# Reading a minibinder's interface, side chain by side chain

Our starting design is a 94-residue minibinder that rests its second and third helices against the strands and loops of its target, a secreted protein. None of these binders has been made or tested, so every structure and every effect on binding is a prediction.

Target sequence: MSIHTRPWRLPLAALLLGLSGAALAHNPICECEEVQAGEIRCKGGFSDGSGAPGVTLDVIGYDEQILVPGKLGADSTLTFKRPDGEFYVLFDAGPGHVVEIDHADIAAP

Starting design: SLAQQFQQMYQQFQQGLLSAEEIEQMLWIGRQMIKQMAAPVEKNKDKKTEEARQLAENLKNFQKQKQEIRKAARTVIARKKAERAAQRKQQHQQ

Structure prediction before any mutation:
């Protein structure tokens, strides 16, 4: 028995290579980056390659106030001005389909 | 109540008893509690009554608590999901 014990630290899209499972992984994915100084673009989707148009994407302060309410556009992206201070981005496609990205994980130039 | 559900799940979280999905549900309940507490605080934001002050303080205290829980839970969720993915891959290969 060959033991490949590496945990998958790669994007979940790499887990779709040739697996014969009929129950496709439908895990939420959300990536955010600063596309220019003070502007963040987030792109959402799912591990099966589907997009996430219209899915809720809120920018929430550490006081849990919604700083920027939003929804992903038809291209599954949303661009917003980077808030001052501490926040996180909440991709919310429903219970069990949530991704949180802390502001510290979004590189500042 | 949402508060009782959150407190019960938080105790179980502290004991390591929750799955990644259950931890996500706990955090979702916390967000609903914040929404529920925030409406009366906003309606009373210009009042100087003791009731208005207490509402705002309770909200701030819970927000701070929930934020600390969120930071700890995020690490645990990621670890549990990675462990499950490794187990499924190994099971599928056998």
């Amino acid at each position: 028995m060959s033991i490949h014990t590496r945990p998958w630290r790669l994007p979940l899209a790499a887990l779709l290579l040739g697996l014969s499972g009929a129950a496709l992984a439908h895990n939420p994915i959300c990536e955010c980056e600063e596309v220019q100084a003070g502007e963040i673009r987030c792109k959402g989707g799912f591990s099966d390659g589907s997009g996430a148009p219209g899915v809720t994407l809120d920018v929430i302060g550490y006081d849990e106030q919604i700083l920027v309410p939003g929804k992903l556009g038809a291209d599954s992206t949303l661009t917003f001005k980077r808030p001052d201070g501490e926040f996180y981005v909440l991709f919310d496609a429903g219970p069990g389909h949530v991704v949180e990205i802390d502001h510290a994980d979004i590189a500042a130039p | 109540s949402l508060a009782q559900q959150f407190q019960q799940m938080y105790q179980q979280f502290q004991q390591g008893l929750l799955s990644a999905e259950e931890i996500e549900q706990m955090l979702w309940i916390g967000r609903q509690m914040i929404k529920q507490m925030a409406a009366p605080v906003e309606k009373n934001k210009d009042k100087k009554t003791e009731e208005a002050r207490q509402l705002a303080e309770n909200l701030k205290n819970f927000q701070k608590q929930k934020q600390e829980i969120r930071k700890a839970a995020r690490t645990v969720i990621a670890r549990k999901k990675a462990e499950r993915a490794a187990q499924r891959k190994q099971q599928h290969q056998q």

From helix 2, binder R31 lies against target L90 and forms a salt bridge with E100, while binder I34 touches target E64. On helix 3, Q63, K66 and Q67 meet the target loop running from Y62 to E64. Farther along, binder R70 leans on target Y88 and pairs with E100 and D102, and binder R74 touches D102.

Each round makes one change to the baseline, the best design so far.

## 1. Q63Y

What happens if tyrosine replaces the glutamine at position 63 of helix 3?

Prediction: The variant is inferior by the score, and the baseline stays. Glutamine hydrogen-bonds to the backbone of target D63. With tyrosine, the binder cannot be placed reliably, so there are no new contacts to explain the result.

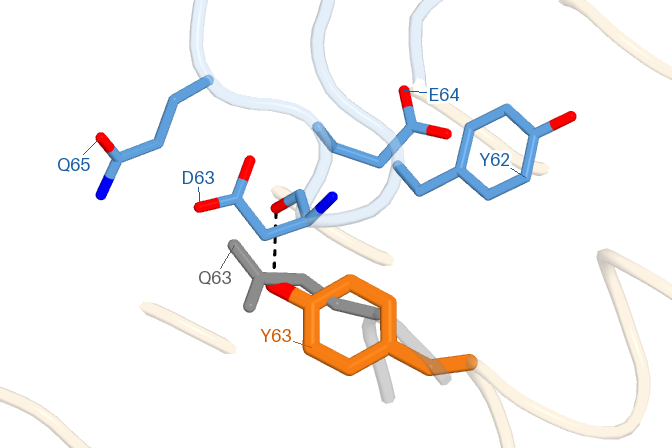
Q63Y near target Y62, D63, E64 and Q65, with the old side chain gray, the new one orange and target residues blue. Only one of the repeated predictions is pictured each time, with dashes for its possible hydrogen bonds; the text goes by what most predictions agree on, which may be fewer bonds.

## 2. R74K

Does it matter whether arginine or lysine occupies position 74 of helix 3?

Prediction: Lysine is predicted to boost binding greatly, and R74K enters the baseline. Where arginine touches target D102, lysine forms a salt bridge with E100, and the binder shifts. Binder W28 now meets target G94, R31 hydrogen-bonds to the backbone of target E64, and K35 pairs with target D58. Binder R31 leaves L90, and Q63 loses its bond to D63. Since the charge is unchanged, the benefit plausibly comes from this new seating.

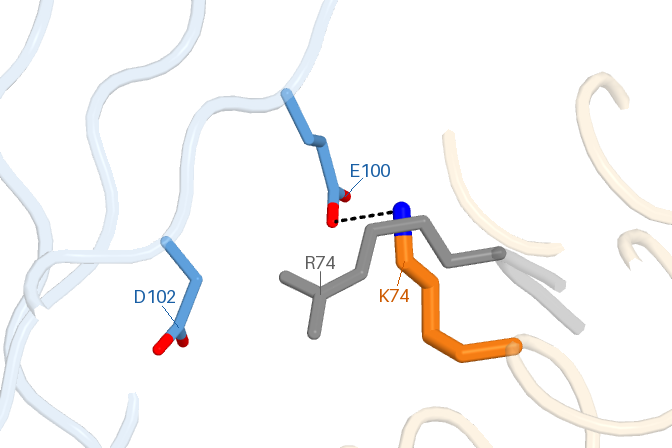
R74K with target E100 and D102.

## 3. Q67A

What if Q67 on helix 3 is trimmed to alanine?

Prediction: The design is predicted to bind more tightly, so Q67A is carried forward. Glutamine lies against target Y62, whereas alanine sits against D63. Binder R31 regains target L90, Q32 hydrogen-bonds to target D92, and Q63 meets target Q65, although W28 leaves target V98 and K66 loses a hydrogen bond to target Y88. A small, helix-friendly residue may let its neighbors settle.

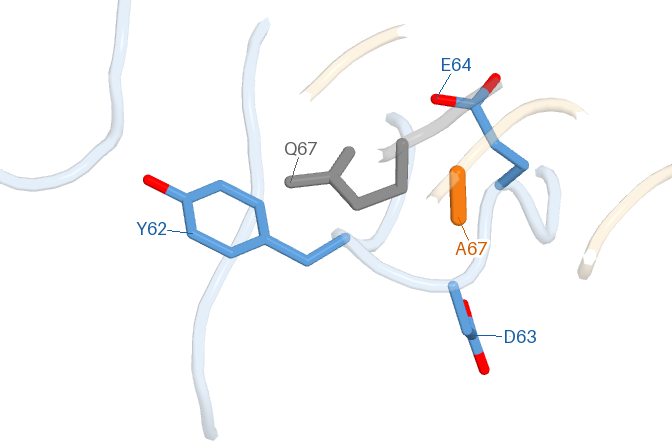
Q67A beside target Y62, D63 and E64.

## 4. R70E

How does the design respond to glutamate in place of R70 on helix 3?

Prediction: This change is predicted to diminish binding sharply and is dropped. Arginine rests on target Y88 and pairs with E100. Glutamate puts a negative charge near target E64 and E100, probably turning attraction into repulsion. Binder R31 also loses its contact with I60 and its salt bridge to E64.

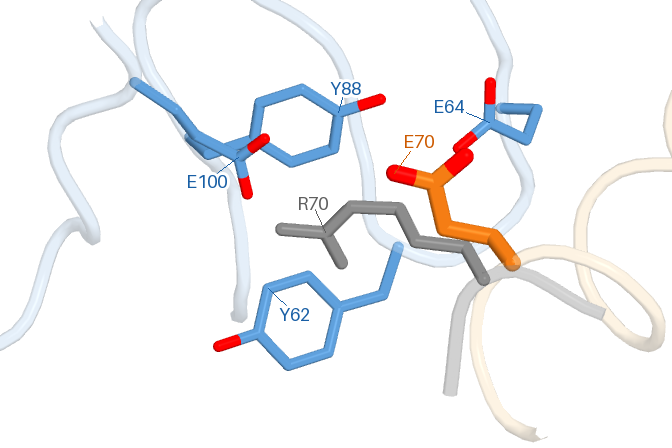
R70E among target Y62, E64, Y88 and E100.

## 5. Q63H

What does histidine do at binder position 63?

Prediction: It is far inferior by the score, so glutamine stays. Both residues touch target E64 and Q65, but histidine lacks the hydrogen bond that glutamine now makes to the E64 backbone. Binder R31 trades its E64 salt bridge for E100 and leaves I60, while K35 gains target I66. A rigid ring may struggle to reach this loop's backbone.

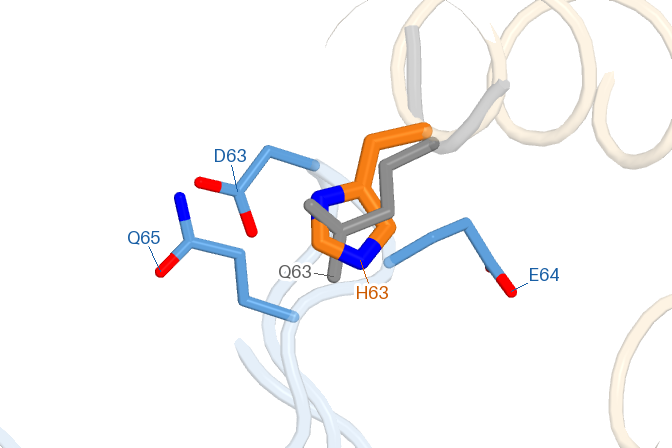
Q63H next to target D63, E64 and Q65.

## 6. R31P

Suppose R31 on helix 2 becomes proline: what follows?

Prediction: The variant is predicted to bind much more weakly and is set aside. Arginine touches target I60 and L90 and pairs with E64, while proline keeps only L90. Proline also lacks the backbone NH that helices use, so it may strain helix 2. Restored contacts from binder W28 to target V98 and from K66 to target Y88 do not compensate.

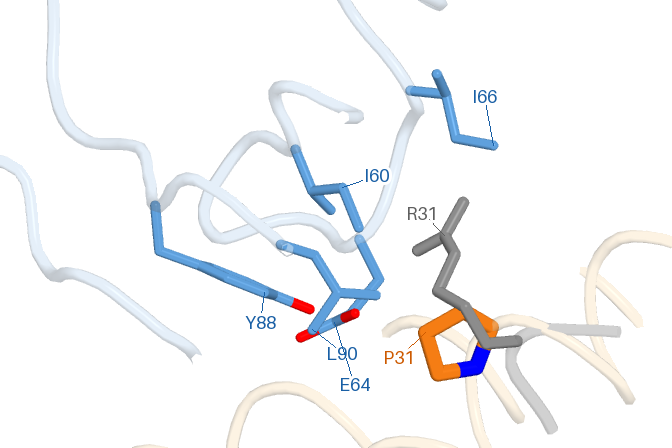
R31P with target I60, E64, I66, Y88 and L90.

## 7. K66N

How does asparagine compare with lysine at position 66 of helix 3?

Prediction: Asparagine is predicted to diminish binding, and K66 remains. Lysine lies along target E64 and forms a salt bridge with it. The shorter, neutral asparagine offers only a hydrogen bond, apparently a poorer match for the carboxylate.

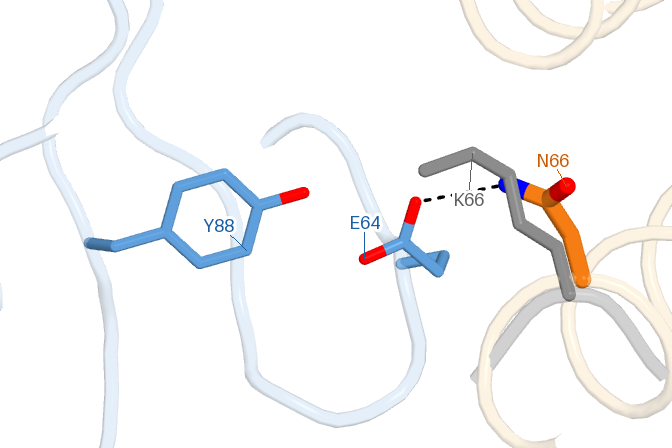
K66N near target E64 and Y88.

## 8. R70I

What about isoleucine at binder position 70?

Prediction: By the score it is far inferior, and the baseline holds. Isoleucine touches target E64, giving up arginine's contact with Y88 and salt bridge to E100. Binder R31 again loses I60 and its E64 pairing. A short hydrocarbon seems ill suited to these acidic surroundings.

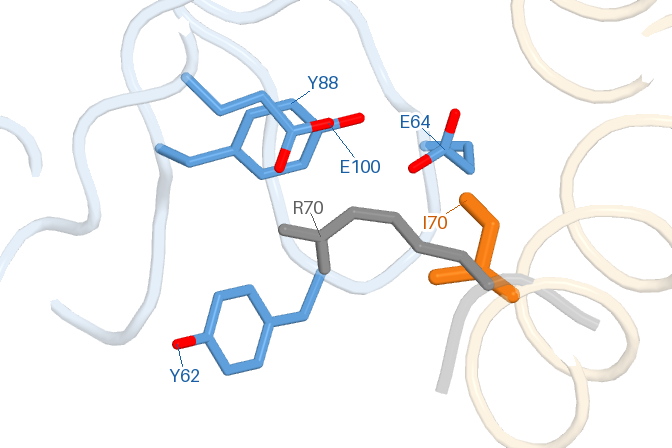
R70I among target Y62, E64, Y88 and E100.

## 9. R31H

And if binder position 31 takes histidine?

Prediction: The design is predicted to bind more tightly, and R31H joins the baseline. Histidine gives up the salt bridge to target E64 but keeps I60 and L90, adds I66 and hydrogen-bonds to D58. Binder W28 gains contact with target D92 and V98, and I34 with target I66. A compact ring with a polar edge appears to suit this hydrophobic patch bordered by an acid.

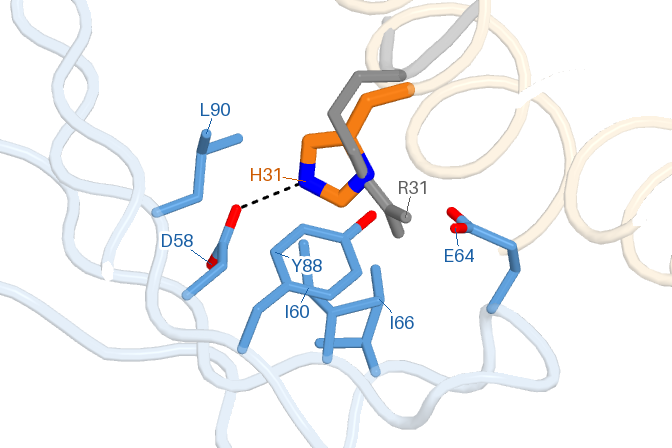
R31H with target D58, I60, E64, I66, Y88 and L90.

## 10. K66A

What comes of shortening binder K66 to alanine?

Prediction: The change is predicted to diminish binding and is not kept. Alanine only grazes target E64, and the loss of lysine's salt bridge and close contact is the likely cost. Binder W28 also slips off target V98.

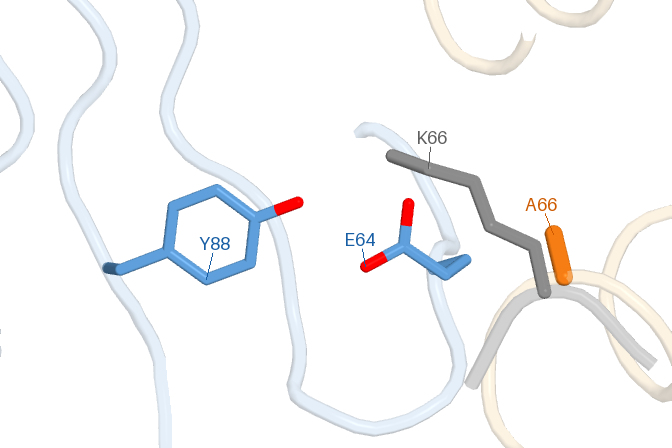
K66A beside target E64 and Y88.

## 11. K66H

How does histidine fare at that same position?

Prediction: It is inferior to lysine by the score, so the baseline stands. Histidine touches target E64 and hydrogen-bonds to it, but is mostly uncharged at neutral pH, which may explain why it cannot replace the salt bridge. Binder I34 gains target E64, while W28 loses target V98.

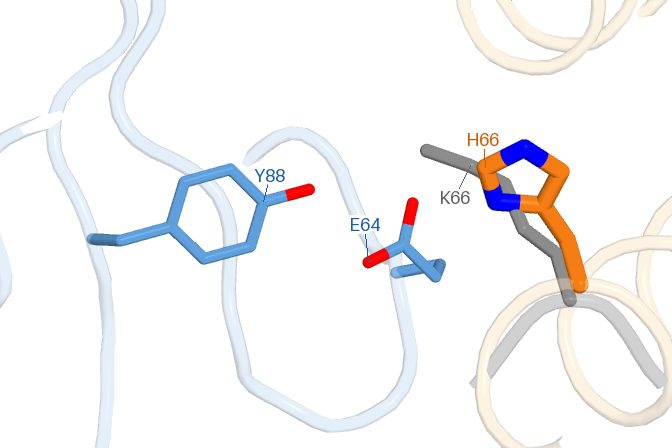
K66H with target E64 and Y88.

## 12. Q25Y

Over on helix 2, what does exchanging Q25 for tyrosine do?

Prediction: Predicted binding is essentially unchanged, and Q25 stays. Glutamine just brushes target P95 and G96. Tyrosine rests against P95, as aromatic rings often do with proline, but binder W28 loses target V98. The effects may cancel, or both may be small.

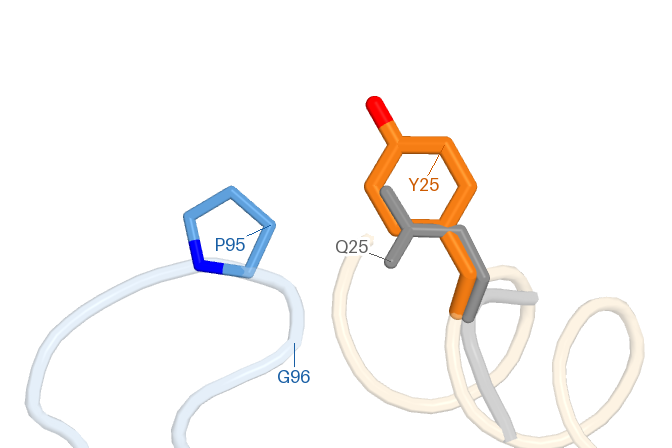
Q25Y near target P95 and G96.

## 13. K66Y

What if tyrosine goes to binder position 66 instead?

Prediction: This variant is predicted to bind more weakly and is left behind. Tyrosine maintains contact with target E64 without the salt bridge, suggesting that bulk cannot stand in for charge. Binder W28 also loses close contact with target D92 and V98, and H31 with target I66.

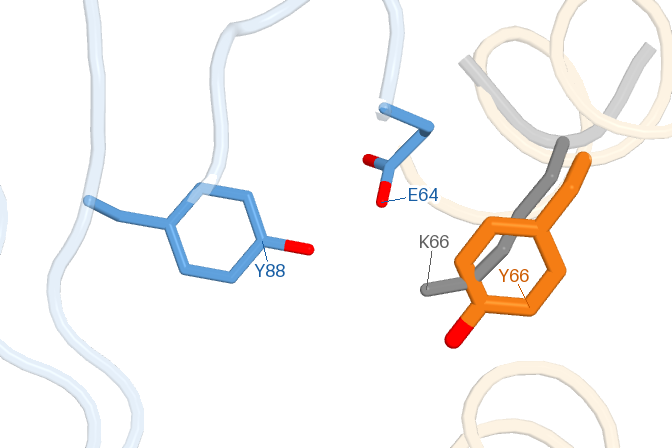
K66Y alongside target E64 and Y88.

## 14. W28K

What happens when W28 on helix 2 becomes lysine?

Prediction: Lysine is predicted to diminish binding greatly, so tryptophan remains. Tryptophan hydrogen-bonds to target D92 and spreads across G94, P95 and V98. With lysine, the binder sits differently, and the new side chain only skims target Y62 and E64. The broad indole ring probably helps fix the binder's position.

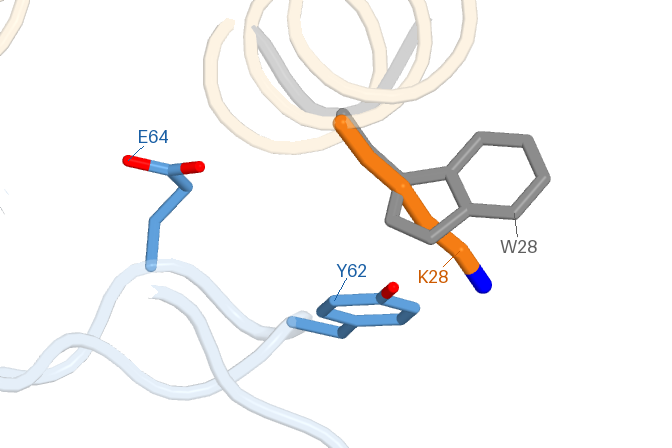
W28K near target Y62 and E64, with the old binder laid onto the new pose.

## 15. Q63R

Where does arginine at binder position 63 leave us?

Prediction: It is about level by the score, and glutamine is retained. Arginine reproduces the hydrogen bond to the backbone of target E64 and the contacts with E64 and Q65, while binder I34 moves from target I66 to E64. A flexible hydrogen-bond donor seems sufficient here, charged or not.

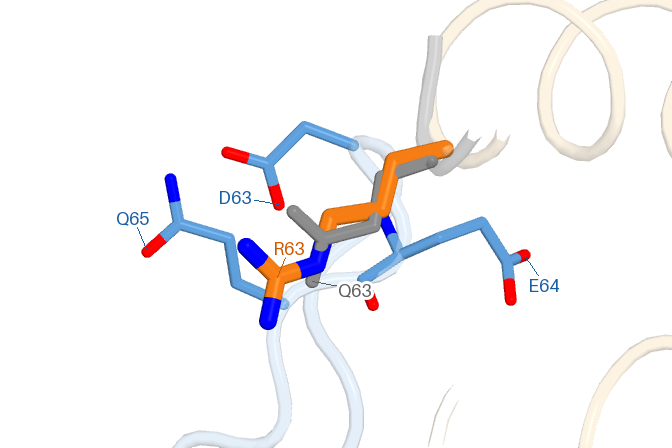
Q63R beside target D63, E64 and Q65.

## 16. K66N

With H31 now in the binder, what does K66N do?

Prediction: Once more the variant is predicted to bind more weakly, and lysine stays. A hydrogen bond replaces the salt bridge to target E64, and binder I34 gains contact with E64. Every replacement tried here loses the charge pair, which points to charge as the useful feature.

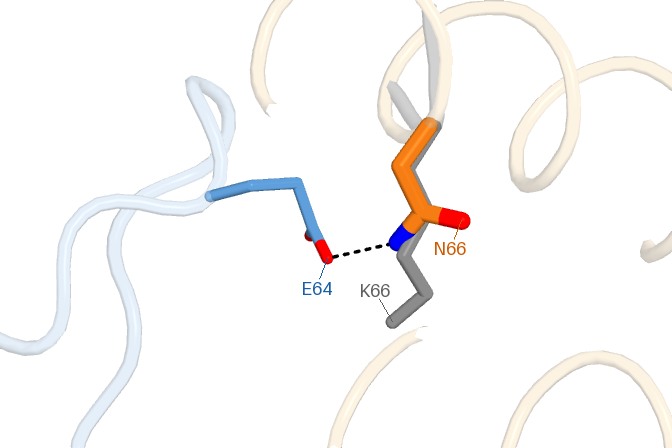
K66N at target E64, with the old binder superimposed on the new pose.

## 17. W28R

How does arginine serve in place of binder W28?

Prediction: It is far inferior by the score and is discarded. The binder takes another orientation, with arginine against target Y62, away from tryptophan's site around D92 and P95. Although arginine has a flat tip and donates hydrogen bonds, it apparently cannot substitute for the aromatic surface.

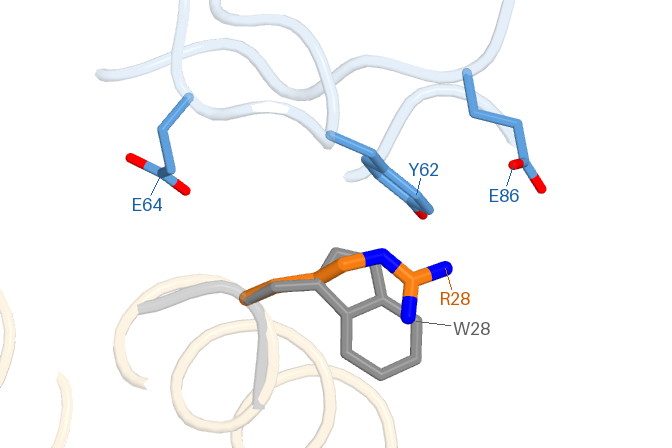
W28R near target Y62, E64 and E86, with the old binder overlaid on the new pose.

## 18. R70I

What does R70I do in the baseline that carries H31?

Prediction: It is predicted to diminish binding, though less severely than in round 8, and R70 stays. Isoleucine again exchanges target Y88 and the E100 salt bridge for contact with E64, and binder W28 loses target V98. The penalty may be smaller because there are no R31 contacts left to disturb.

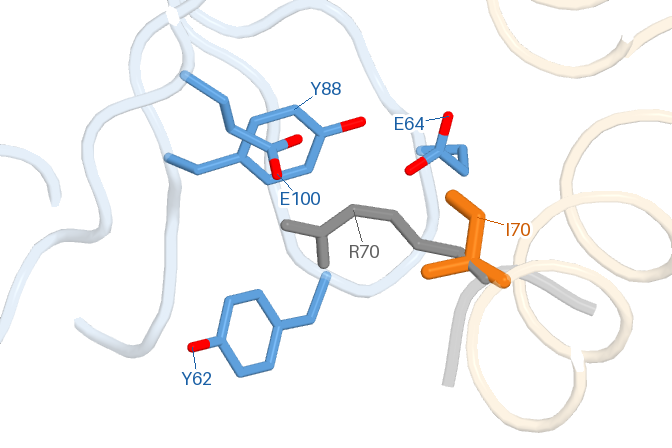
R70I with target Y62, E64, Y88 and E100.

## 19. Q25L

What does leucine bring to binder position 25?

Prediction: The design is predicted to bind about as tightly as the baseline, which keeps Q25. Glutamine makes glancing contact with target P95 and G96, and leucine with P95 alone. This position seems too peripheral to matter much.

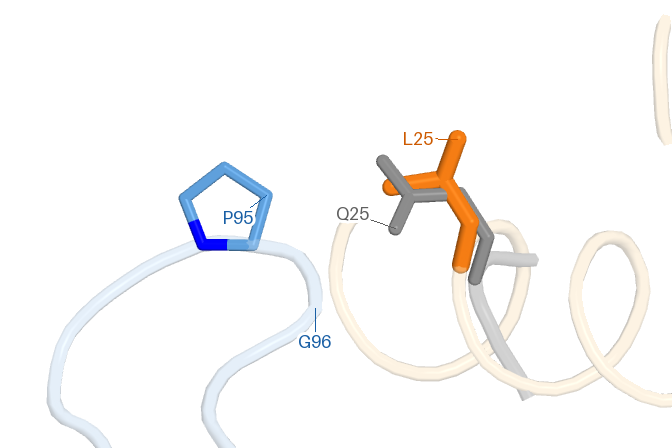
Q25L next to target P95 and G96.

## What this target wants from a binder

The best design carries R74K, Q67A and R31H. It is far superior to the start by the score, and its interface is predicted with confidence.

Final design: SLAQQFQQMYQQFQQGLLSAEEIEQMLWIGHQMIKQMAAPVEKNKDKKTEEARQLAENLKNFQKQKAEIRKAAKTVIARKKAERAAQRKQQHQQ

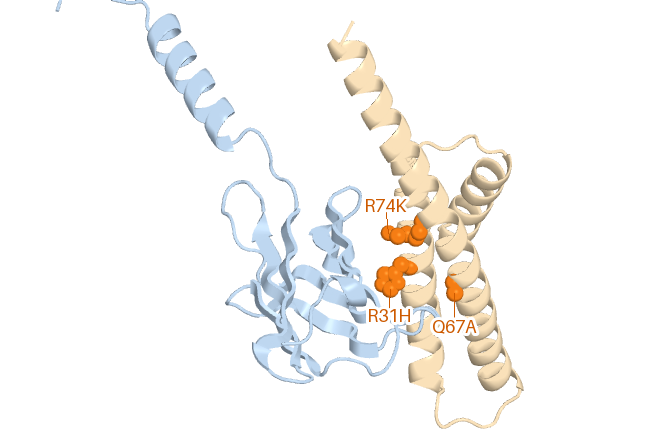
The final complex, with the target pale blue, the binder pale orange and the side chains that differ from the start as orange spheres.

On binder helix 2, the predictions favor rings at positions 28 and 31. W28 covers target G94, P95 and V98 while bonding to D92, and H31 lies against target I60, I66 and L90 while bonding to D58. Binder Q32, I34 and K35 support them by meeting D92, I66 and D58 respectively, although no round varies those positions. Position 25 tolerates both alternatives tried.

On helix 3, the predictions favor positive charges facing the target's acids: K66 at target E64, and R70 and K74 at target E100. Shape also seems to matter, since lysine far outranks arginine at 74. Binder position 63 suits a flexible donor, glutamine or arginine, that reaches the loop backbone, and alanine is preferred to glutamine at 67.

The predictions argue against lysine or arginine at binder position 28, proline at 31, histidine or tyrosine at 63, and removing the positive charge at 66 or 70, with reversal at 70 among the costliest changes.